The target is an AsnC family transcriptional regulator from Pseudomonadota. The site spans a helix, a neighbouring strand and nearby loops.

Target sequence: MSAMDEKDRKIINILQKDADITNAALGEQVGLSGPGVHERIKRLKAAGIILGNRLMIDPEKVGRSLLSFVLLKTNGSQKQQQVAQLVKVPEIEEIHSTAGQFSILLKVRTEGPAQMEELYERLYEIPGIDTSETVIVFKSFLDRGTYVPDIAT

Starting minibinder, 69 residues: SRRERRMERRLAFQQQIAEQAIAAGPEAIRAAERLLSEHIERLDPDDPDDRALAEFLEELLEVLAERRQ

Computed backbone of the complex, before any changes:
């Protein structure tokens, strides 16, 4: 059963659209006092449902114009150590364990192809990483946060 | 050698950019042309590997330009 009620879900959805909203204004929208909103947000954070805030930025305007998805084929049973090393690579935005011919999927942003070449050198230094396949993204149409359904479950 | 393997990976990655752009169509081709042109500008003309890469990138740019038409 969800640890969230209807008001918790509304709070999350409003915060995803405007993280700077005051607790008082948020309370008006969900039928709570400002302190009531504060306590719910505190509980949602303590439960690990709200992990924090993250700015949405335009990667091209900060010089990270090349988005790529890198599939890694790994050899051996050292995935935990490989992931621990991958976490240290700042160009990697997401790391996923996958099924199929490849075992790790990376979301990566670099300035351009030269920086991708440098990144591959670092990736191939990680023991047990054998081969990679890269999907170049030429255009992104949508990037948004996690959908939280209305209470109608 | 490690240097030769590095160079092979560099060439393969740049070829992947061009091949994927061609498959994706004219807008992707234009994006790939920008990426490869910017890469050439960053190469060191005194480094033999960078000179070989630059020649390869210019060949890819010729192919992309023909496919854009």
């Amino acid at each position: 059963m969800s640890a969230m009620d209807e008001k918790d879900r509304k709070i999350i959805n409003i915060l995803q659209k405007d993280a700077d909203i005051t607790n008082a204004a948020l309370g008006e929208q969900v039928g709570l006092s400002g302190p009531g909103v504060h306590e719910r947000i505190k509980r949602l954070k303590a439960a690990g449902i709200i992990l924090g805030n993250r700015l949405m930025i335009d990667p091209e305007k900060v010089g990270r114009s090349l988005l790529s998805f890198v599939l890694l084929k790994t050899n051996g049973s050292q995935k935990q150590q490989q992931v621990a090393q991958l976490v240290k690579v700042p160009e990697i935005e997401e790391i996923h364990s996958t099924a199929g011919q490849f075992s790790i999927l990376l979301k990566v942003r670099t300035e351009g192809p030269a920086q991708m070449e440098e990144l591959y050198e670092r990736l191939y230094e990680i023991p047990g990483i054998d081969t990679s396949e890269t999907v170049i993204v030429f255009k992104s149409f949508l990037d948004r946060g996690t959908y939280v359904p209305d209470i109608a479950t | 050698s490690r240097r030769e393997r590095r160079m092979e990976r560099r060439l393969a990655f740049q070829q992947q950019i061009a091949e994927q752009a061609i498959a994706a169509g004219p807008e992707a081709i234009r994006a790939a042309e920008r990426l490869l042109s910017e890469h050439i500008e960053r190469l060191d003309p005194d480094d033999p590997d960078d000179r070989a890469l630059a020649e390869f990138l210019e060949e890819l740019l010729e192919v992309l330009a023909e496919r854009r038409q």

The target helix offers nonpolar surface at Pro113, Ala114, Met116, Tyr120 and Tyr124, with the acidic Glu117 and Glu121 alongside. Target residues Thr134 to Phe138 add hydrophobic side chains and accessible backbone, with Ser65 and Leu66 close by.

All structures and binding effects here are predicted by computation, and none has been measured. Each variant mutates the binder and is compared with the parent sequence, meaning the best design so far.

## Variant 1: L35N and H39R

This pair is predicted to be strongly deleterious. In the parent sequence, Leu35 rests against target Leu66 and Pro113, while His39 contacts target Pro113 and Ala114 and hydrogen-bonds to Glu117. The variant has no reliable bound model. A polar asparagine plausibly suits that greasy patch poorly, but the two mutations cannot be separated here. Neither is kept.

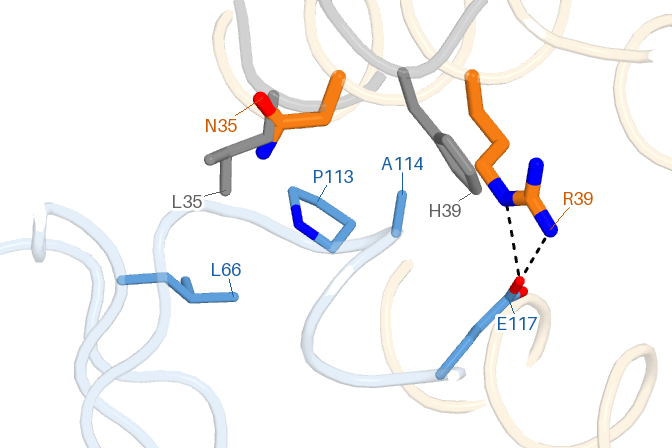
L35N and H39R, with old side chains in gray, new ones in orange, and target Leu66, Pro113, Ala114 and Glu117 in blue. The close-ups each come from a single predicted structure, whose polar contacts are dashed; the description keeps to bonds found in a majority of the models.

## Variant 2: R10K and F13E

R10K with F13E underperforms badly in silico and is dropped. Binder Phe13 normally sits among target Pro113, Met116, Tyr120 and Ile136, and binder Arg10 forms a salt bridge with target Glu117. The variant cannot be placed with confidence. Lysine at least preserves charge, so the likelier problem is putting a carboxylate, which is costly to strip of water, into a hydrophobic pocket.

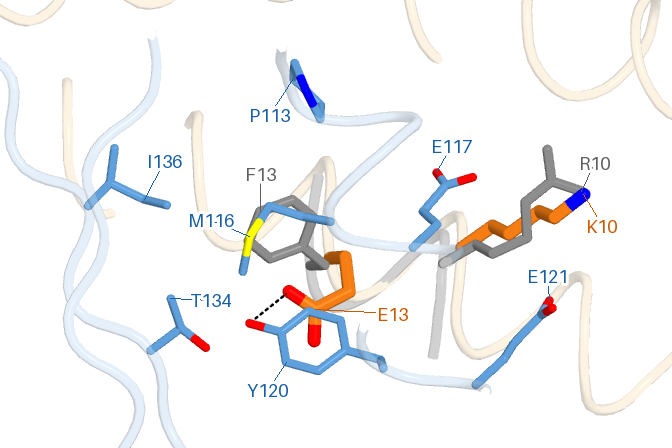
F13E and R10K beside target residues including Met116, Glu117, Tyr120 and Ile136.

## Variant 3: Q14H and A31R

Together, Q14H and A31R are predicted to be beneficial, and both enter the parent sequence. His14 keeps glutamine's hydrogen bond to target Glu117 and adds packing on Pro113. Where Ala31 only grazes target Phe138, arginine is long enough to hydrogen-bond to the backbone of both Ser65 and Phe138. Either mutation could supply the gain.

Elsewhere, binder Gln16 gains a hydrogen bond to the target Thr134 backbone, while binder Ile17 and Gln20 lose packing on target Pro113 and Ile136, respectively.

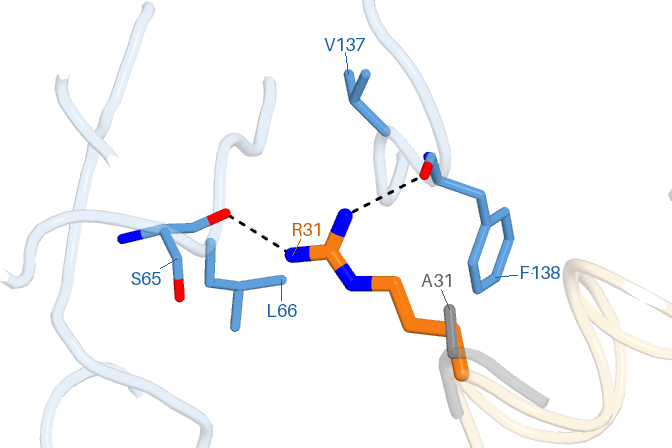
A31R with target Ser65, Leu66, Val137 and Phe138.

## Variant 4: H39R and E41P

The prediction for H39R plus E41P is neutral, so the parent sequence stays. Arg39 replaces histidine's hydrogen bond to target Glu117 with a salt bridge, keeping contact with Ala114 but not Pro113. Binder position 41 has no lasting target contact either way.

Binder His14 and Ile17 gain some packing, but binder Arg2 loses a salt bridge to target Glu125, and binder Gln16 loses its hydrogen bond. Proline tends to disturb helices, so it may be cancelling a benefit from arginine.

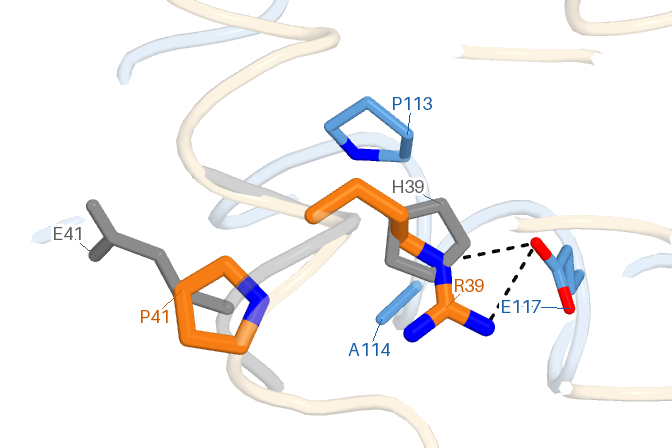
H39R and E41P, shown with target Pro113, Ala114 and Glu117.

## Variant 5: S1G and H39R

Combining S1G with H39R outperforms the parent sequence in silico, and both carry forward. Arg39 again turns the hydrogen bond with target Glu117 into a salt bridge, this time retaining both Pro113 and Ala114. Neither serine nor glycine at the binder's first position engages the target steadily. The new charge pair is therefore the more plausible cause, although it is not tested alone.

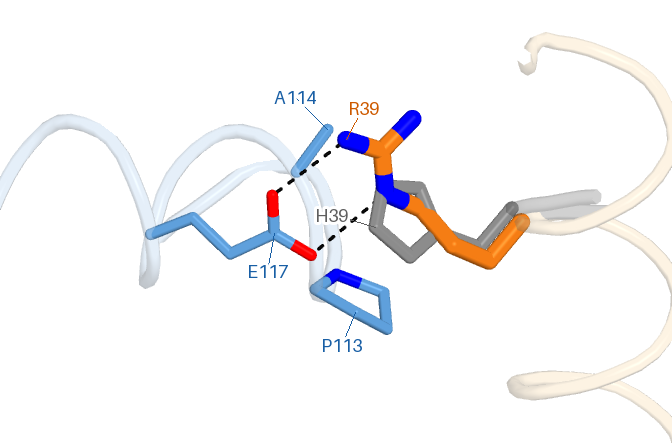
H39R next to target Pro113, Ala114 and Glu117.

## Variant 6: A28M and R39M

These two methionines are predicted to be highly deleterious and are discarded. Met28 touches target Phe138, as alanine already does. Met39 lies against target Pro113, Ala114 and Glu117 but cannot form arginine's salt bridge, and binder His14 slips off target Pro113. Leaving the glutamate without that charged partner probably hurts, though extra bulk at binder position 28 may also contribute.

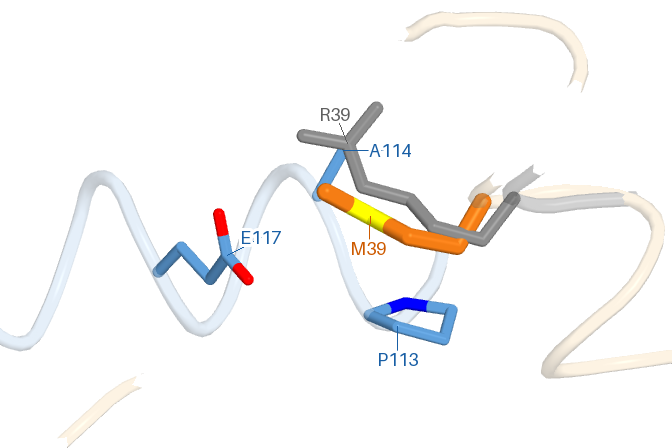
R39M with target Pro113, Ala114 and Glu117.

## Variant 7: Q16R and R39Y

In silico, Q16R with R39Y underperforms by a wide margin, leaving the parent sequence unchanged. Arg16 gives up glutamine's hydrogen bond to the target Thr134 backbone and only brushes Glu133 and Thr134. Tyr39 contacts target Ala114 and hydrogen-bonds to Glu117, but carries no charge. This fits a preference for the salt bridge, with the cost of Q16R unresolved.

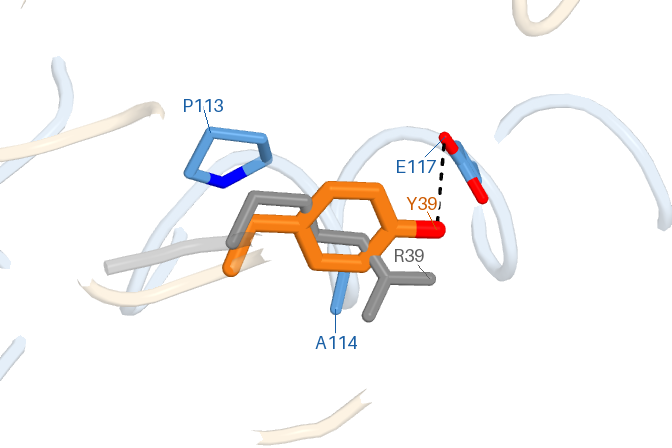
R39Y alongside target Pro113, Ala114 and Glu117.

## Variant 8: R9Y and Q20N

A large deleterious effect is predicted for R9Y with Q20N, and neither is retained. Tyr9 extends arginine's packing on target Tyr124 to Tyr120 and Glu121, and binder Arg5 and Phe13 also gain contacts. Asn20, however, keeps only the packing on target Phe138, losing glutamine's hydrogen bonds to the Thr134 and Ile136 backbone. Being one methylene shorter, it probably cannot reach. More contact elsewhere does not rescue this variant.

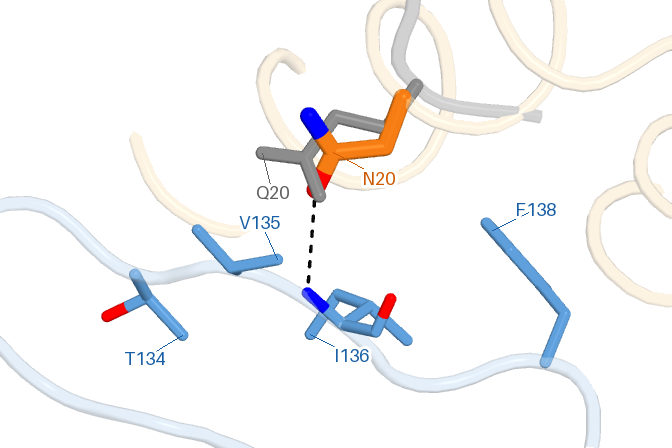
Q20N beside target Thr134, Val135, Ile136 and Phe138.

## Variant 9: Q15R and R39H

Q15R and R39H together underperform in silico and are not kept. Binder position 15 has no stable target contact before or after. His39 preserves packing on target Pro113 and Ala114 but trades the Glu117 salt bridge for a hydrogen bond. Since histidine is mostly uncharged at neutral pH, this again suggests that positive charge matters here.

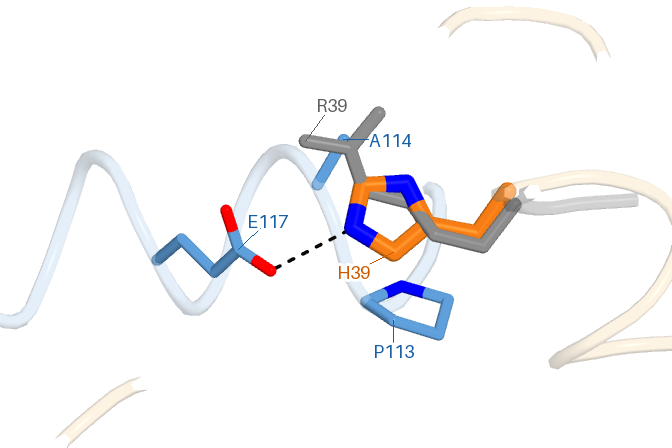
R39H near target Pro113, Ala114 and Glu117.

## Variant 10: Q16F and A21P

This combination is predicted to be severely deleterious and is rejected. In the parent sequence, Gln16 hydrogen-bonds to the target Thr134 backbone and binder Ala21 sits against target Phe138. No dependable complex emerges for the variant. Proline lacks the backbone NH that a helix needs and may distort the binder's first helix, while phenylalanine could crowd the target strand.

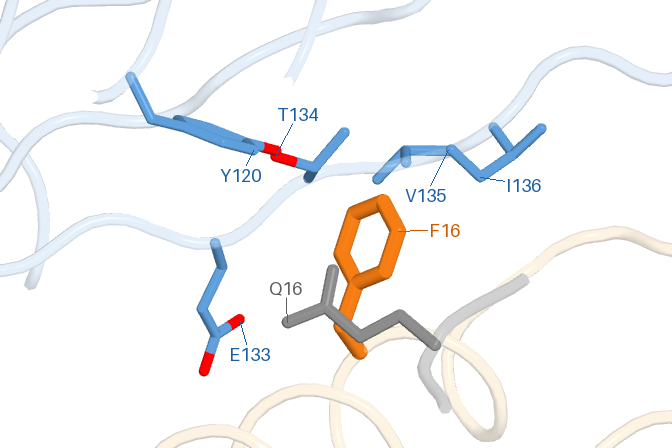
Q16F, with the variant superimposed on the parent's pose, near target Tyr120 and Glu133 to Ile136.

## Variant 11: Q20M and R39H

Pairing Q20M with R39H underperforms heavily in silico, so both are dropped. Met20 lies against target Ile136 and Phe138 but cannot make glutamine's hydrogen bonds to the backbone. His39 again forfeits the salt bridge with target Glu117. The setback is larger than in variant 9, which shares R39H, suggesting that hydrophobic contact is a poor substitute for the amide of binder Gln20.

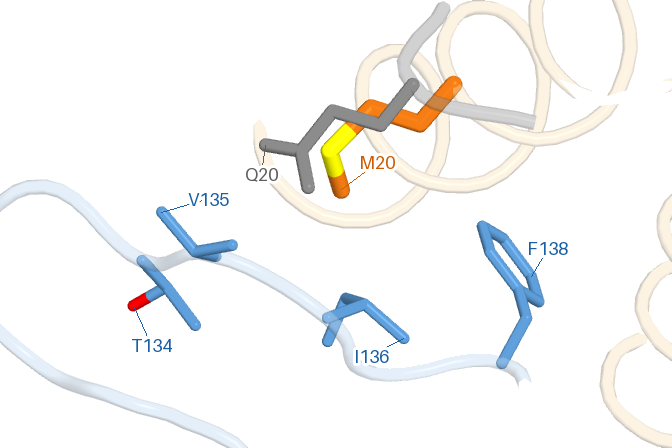
Q20M with target Thr134, Val135, Ile136 and Phe138.

## Variant 12: R9K and F13L

R9K plus F13L is predicted to be deleterious, and the parent sequence stands. Lys9 maintains the contact with target Tyr124. Leu13 still reaches target Met116 and Tyr120 but loses Pro113 and Ile136. Leucine has suitable chemistry for the pocket, yet seems too small to span the target's helix and strand as the aromatic ring does.

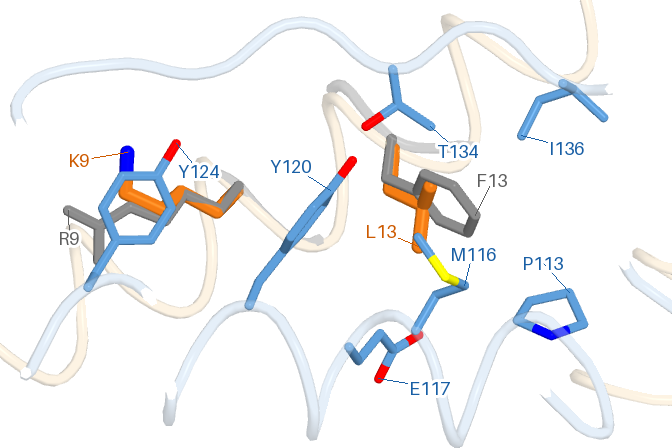
F13L and R9K with target residues including Pro113, Met116, Tyr120, Tyr124 and Ile136.

## Variant 13: R31A and L35I

With R31A and L35I, the design underperforms in silico, and neither carries forward. Ala31 touches target Phe138 but loses arginine's hydrogen bonds to the Ser65 and Phe138 backbone. Ile35 contacts target Pro113, just as leucine does. Together with variant 3, this points to a useful role for binder Arg31, although branched isoleucine may also sit less comfortably in a helix.

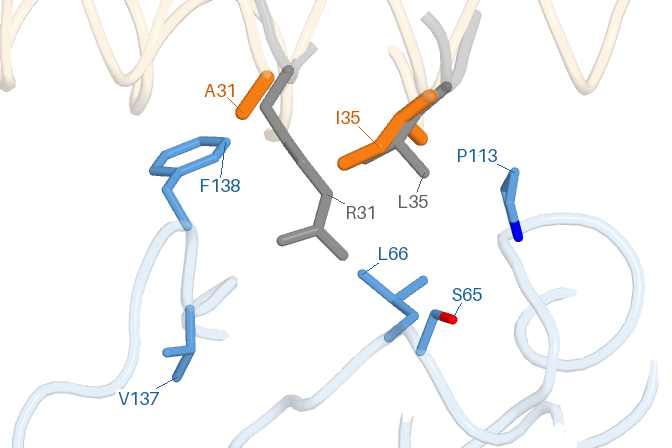
R31A and L35I with target Ser65, Leu66, Pro113, Val137 and Phe138.

## Variant 14: R9E and R10K

The predicted effect of R9E with R10K is deleterious, so both arginines stay. Glu9 still rests on target Tyr124 but brings negative charge near Glu121. Lys10 keeps touching target Glu117 yet loses the salt bridge, a reminder that equal charge does not guarantee equal geometry. Repulsion, the lost pairing or both could account for the result.

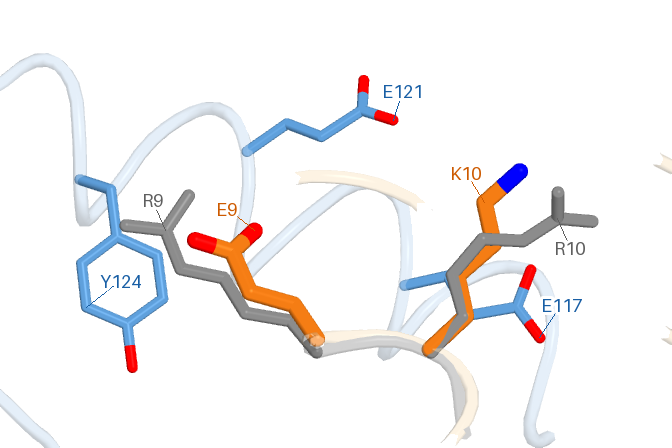
R10K and R9E beside target Glu117, Glu121 and Tyr124.

## Variant 15: I17V and A24M

I17V and A24M are predicted to be neutral together and are not adopted. The smaller Val17 retains contact with target Ile136, while binder Met24 packs against target Phe138, which alanine only skims. These positions may be tolerant, or a loss at one may offset a gain at the other.

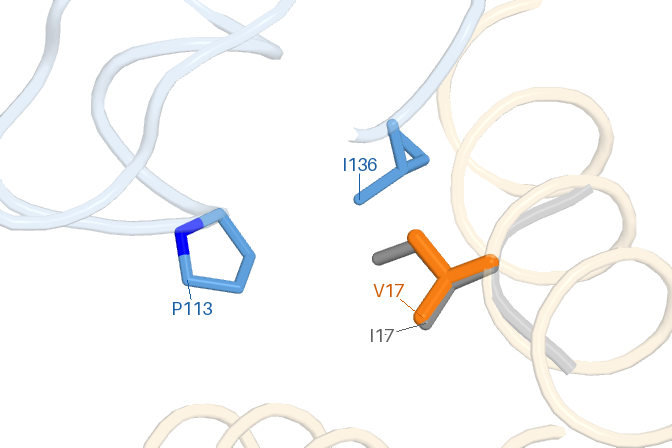
I17V with target Pro113 and Ile136.

## Variant 16: Q16A and R42Q

Q16A with R42Q is predicted to be beneficial, giving a new parent sequence. Ala16 loses the hydrogen bond to the target Thr134 backbone, and binder position 42 goes from no stable contact to a glancing one with target Ala114. Those changes do not explain the gain by themselves.

Nearby, binder Phe13 picks up target Thr134, and binder Gln20 regains packing on target Ile136. A small, helix-friendly alanine may let its neighbours settle closer, but R42Q could contribute too.

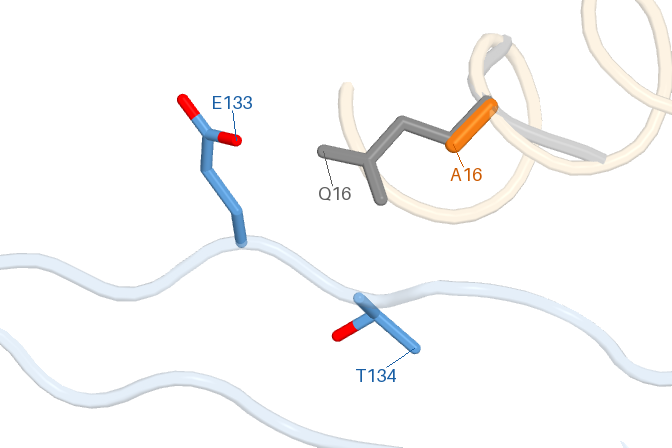
Q16A beside target Glu133 and Thr134.

## Variant 17: R9S and Q20Y

R9S with Q20Y underperforms sharply in silico and is discarded. In the parent sequence, Arg9 now forms a salt bridge with target Glu121 as well as resting on Tyr124, and binder Gln20 hydrogen-bonds to the target Thr134 and Ile136 backbone. The variant's placement is too uncertain to read contacts from. Serine lacks arginine's reach and charge, and tyrosine is unlikely to reproduce the amide's bonding.

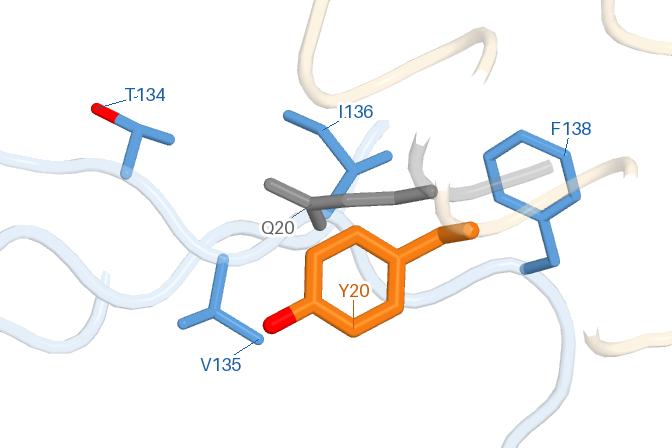
Q20Y with target Thr134, Val135, Ile136 and Phe138.

## The resulting design

The best design overall is variant 16, which far outperforms the starting sequence in silico and has a confidently predicted interface. It carries S1G, Q14H, Q16A, A31R, H39R and R42Q.

Final sequence: GRRERRMERRLAFHQAIAEQAIAAGPEAIRRAERLLSERIEQLDPDDPDDRALAEFLEELLEVLAERRQ

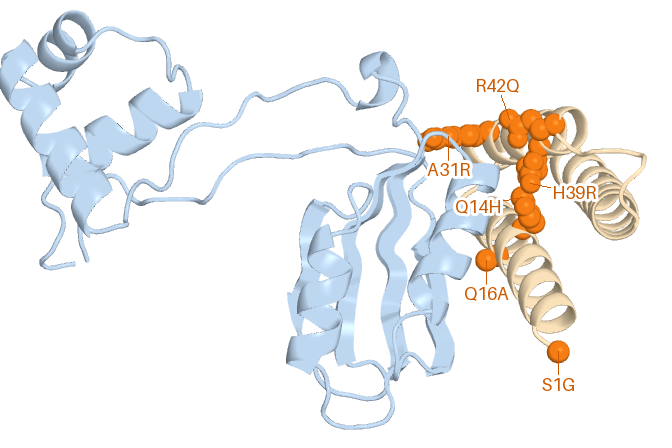
The whole final complex, with the target in pale blue, the binder in pale orange and side chains that differ from the start as orange spheres.

## What this target wants

Because the mutations come in pairs, preferences at single positions are inferences. The predictions favor a large hydrophobic ring at binder position 13, spanning target Pro113, Met116, Tyr120 and Ile136, supported by aliphatic side chains at binder positions 17 and 35. They also favor polar side chains long enough to reach target backbone: binder Gln20 for Thr134 and Ile136, and binder Arg31 for Ser65 and Phe138.

Facing the acidic helix, the models prefer binder arginines, at 10 and 39 for target Glu117 and at 9 for Glu121. Binder His14 and the unvaried Arg6 add to that network. Alanine suffices at binder positions 21, 24 and 28 around target Phe138, and also at binder position 16.

The predictions argue against charged or polar residues at binder positions 13 and 35, replacing Gln20, removing positive charge from 9 or 39, and placing proline within the first helix.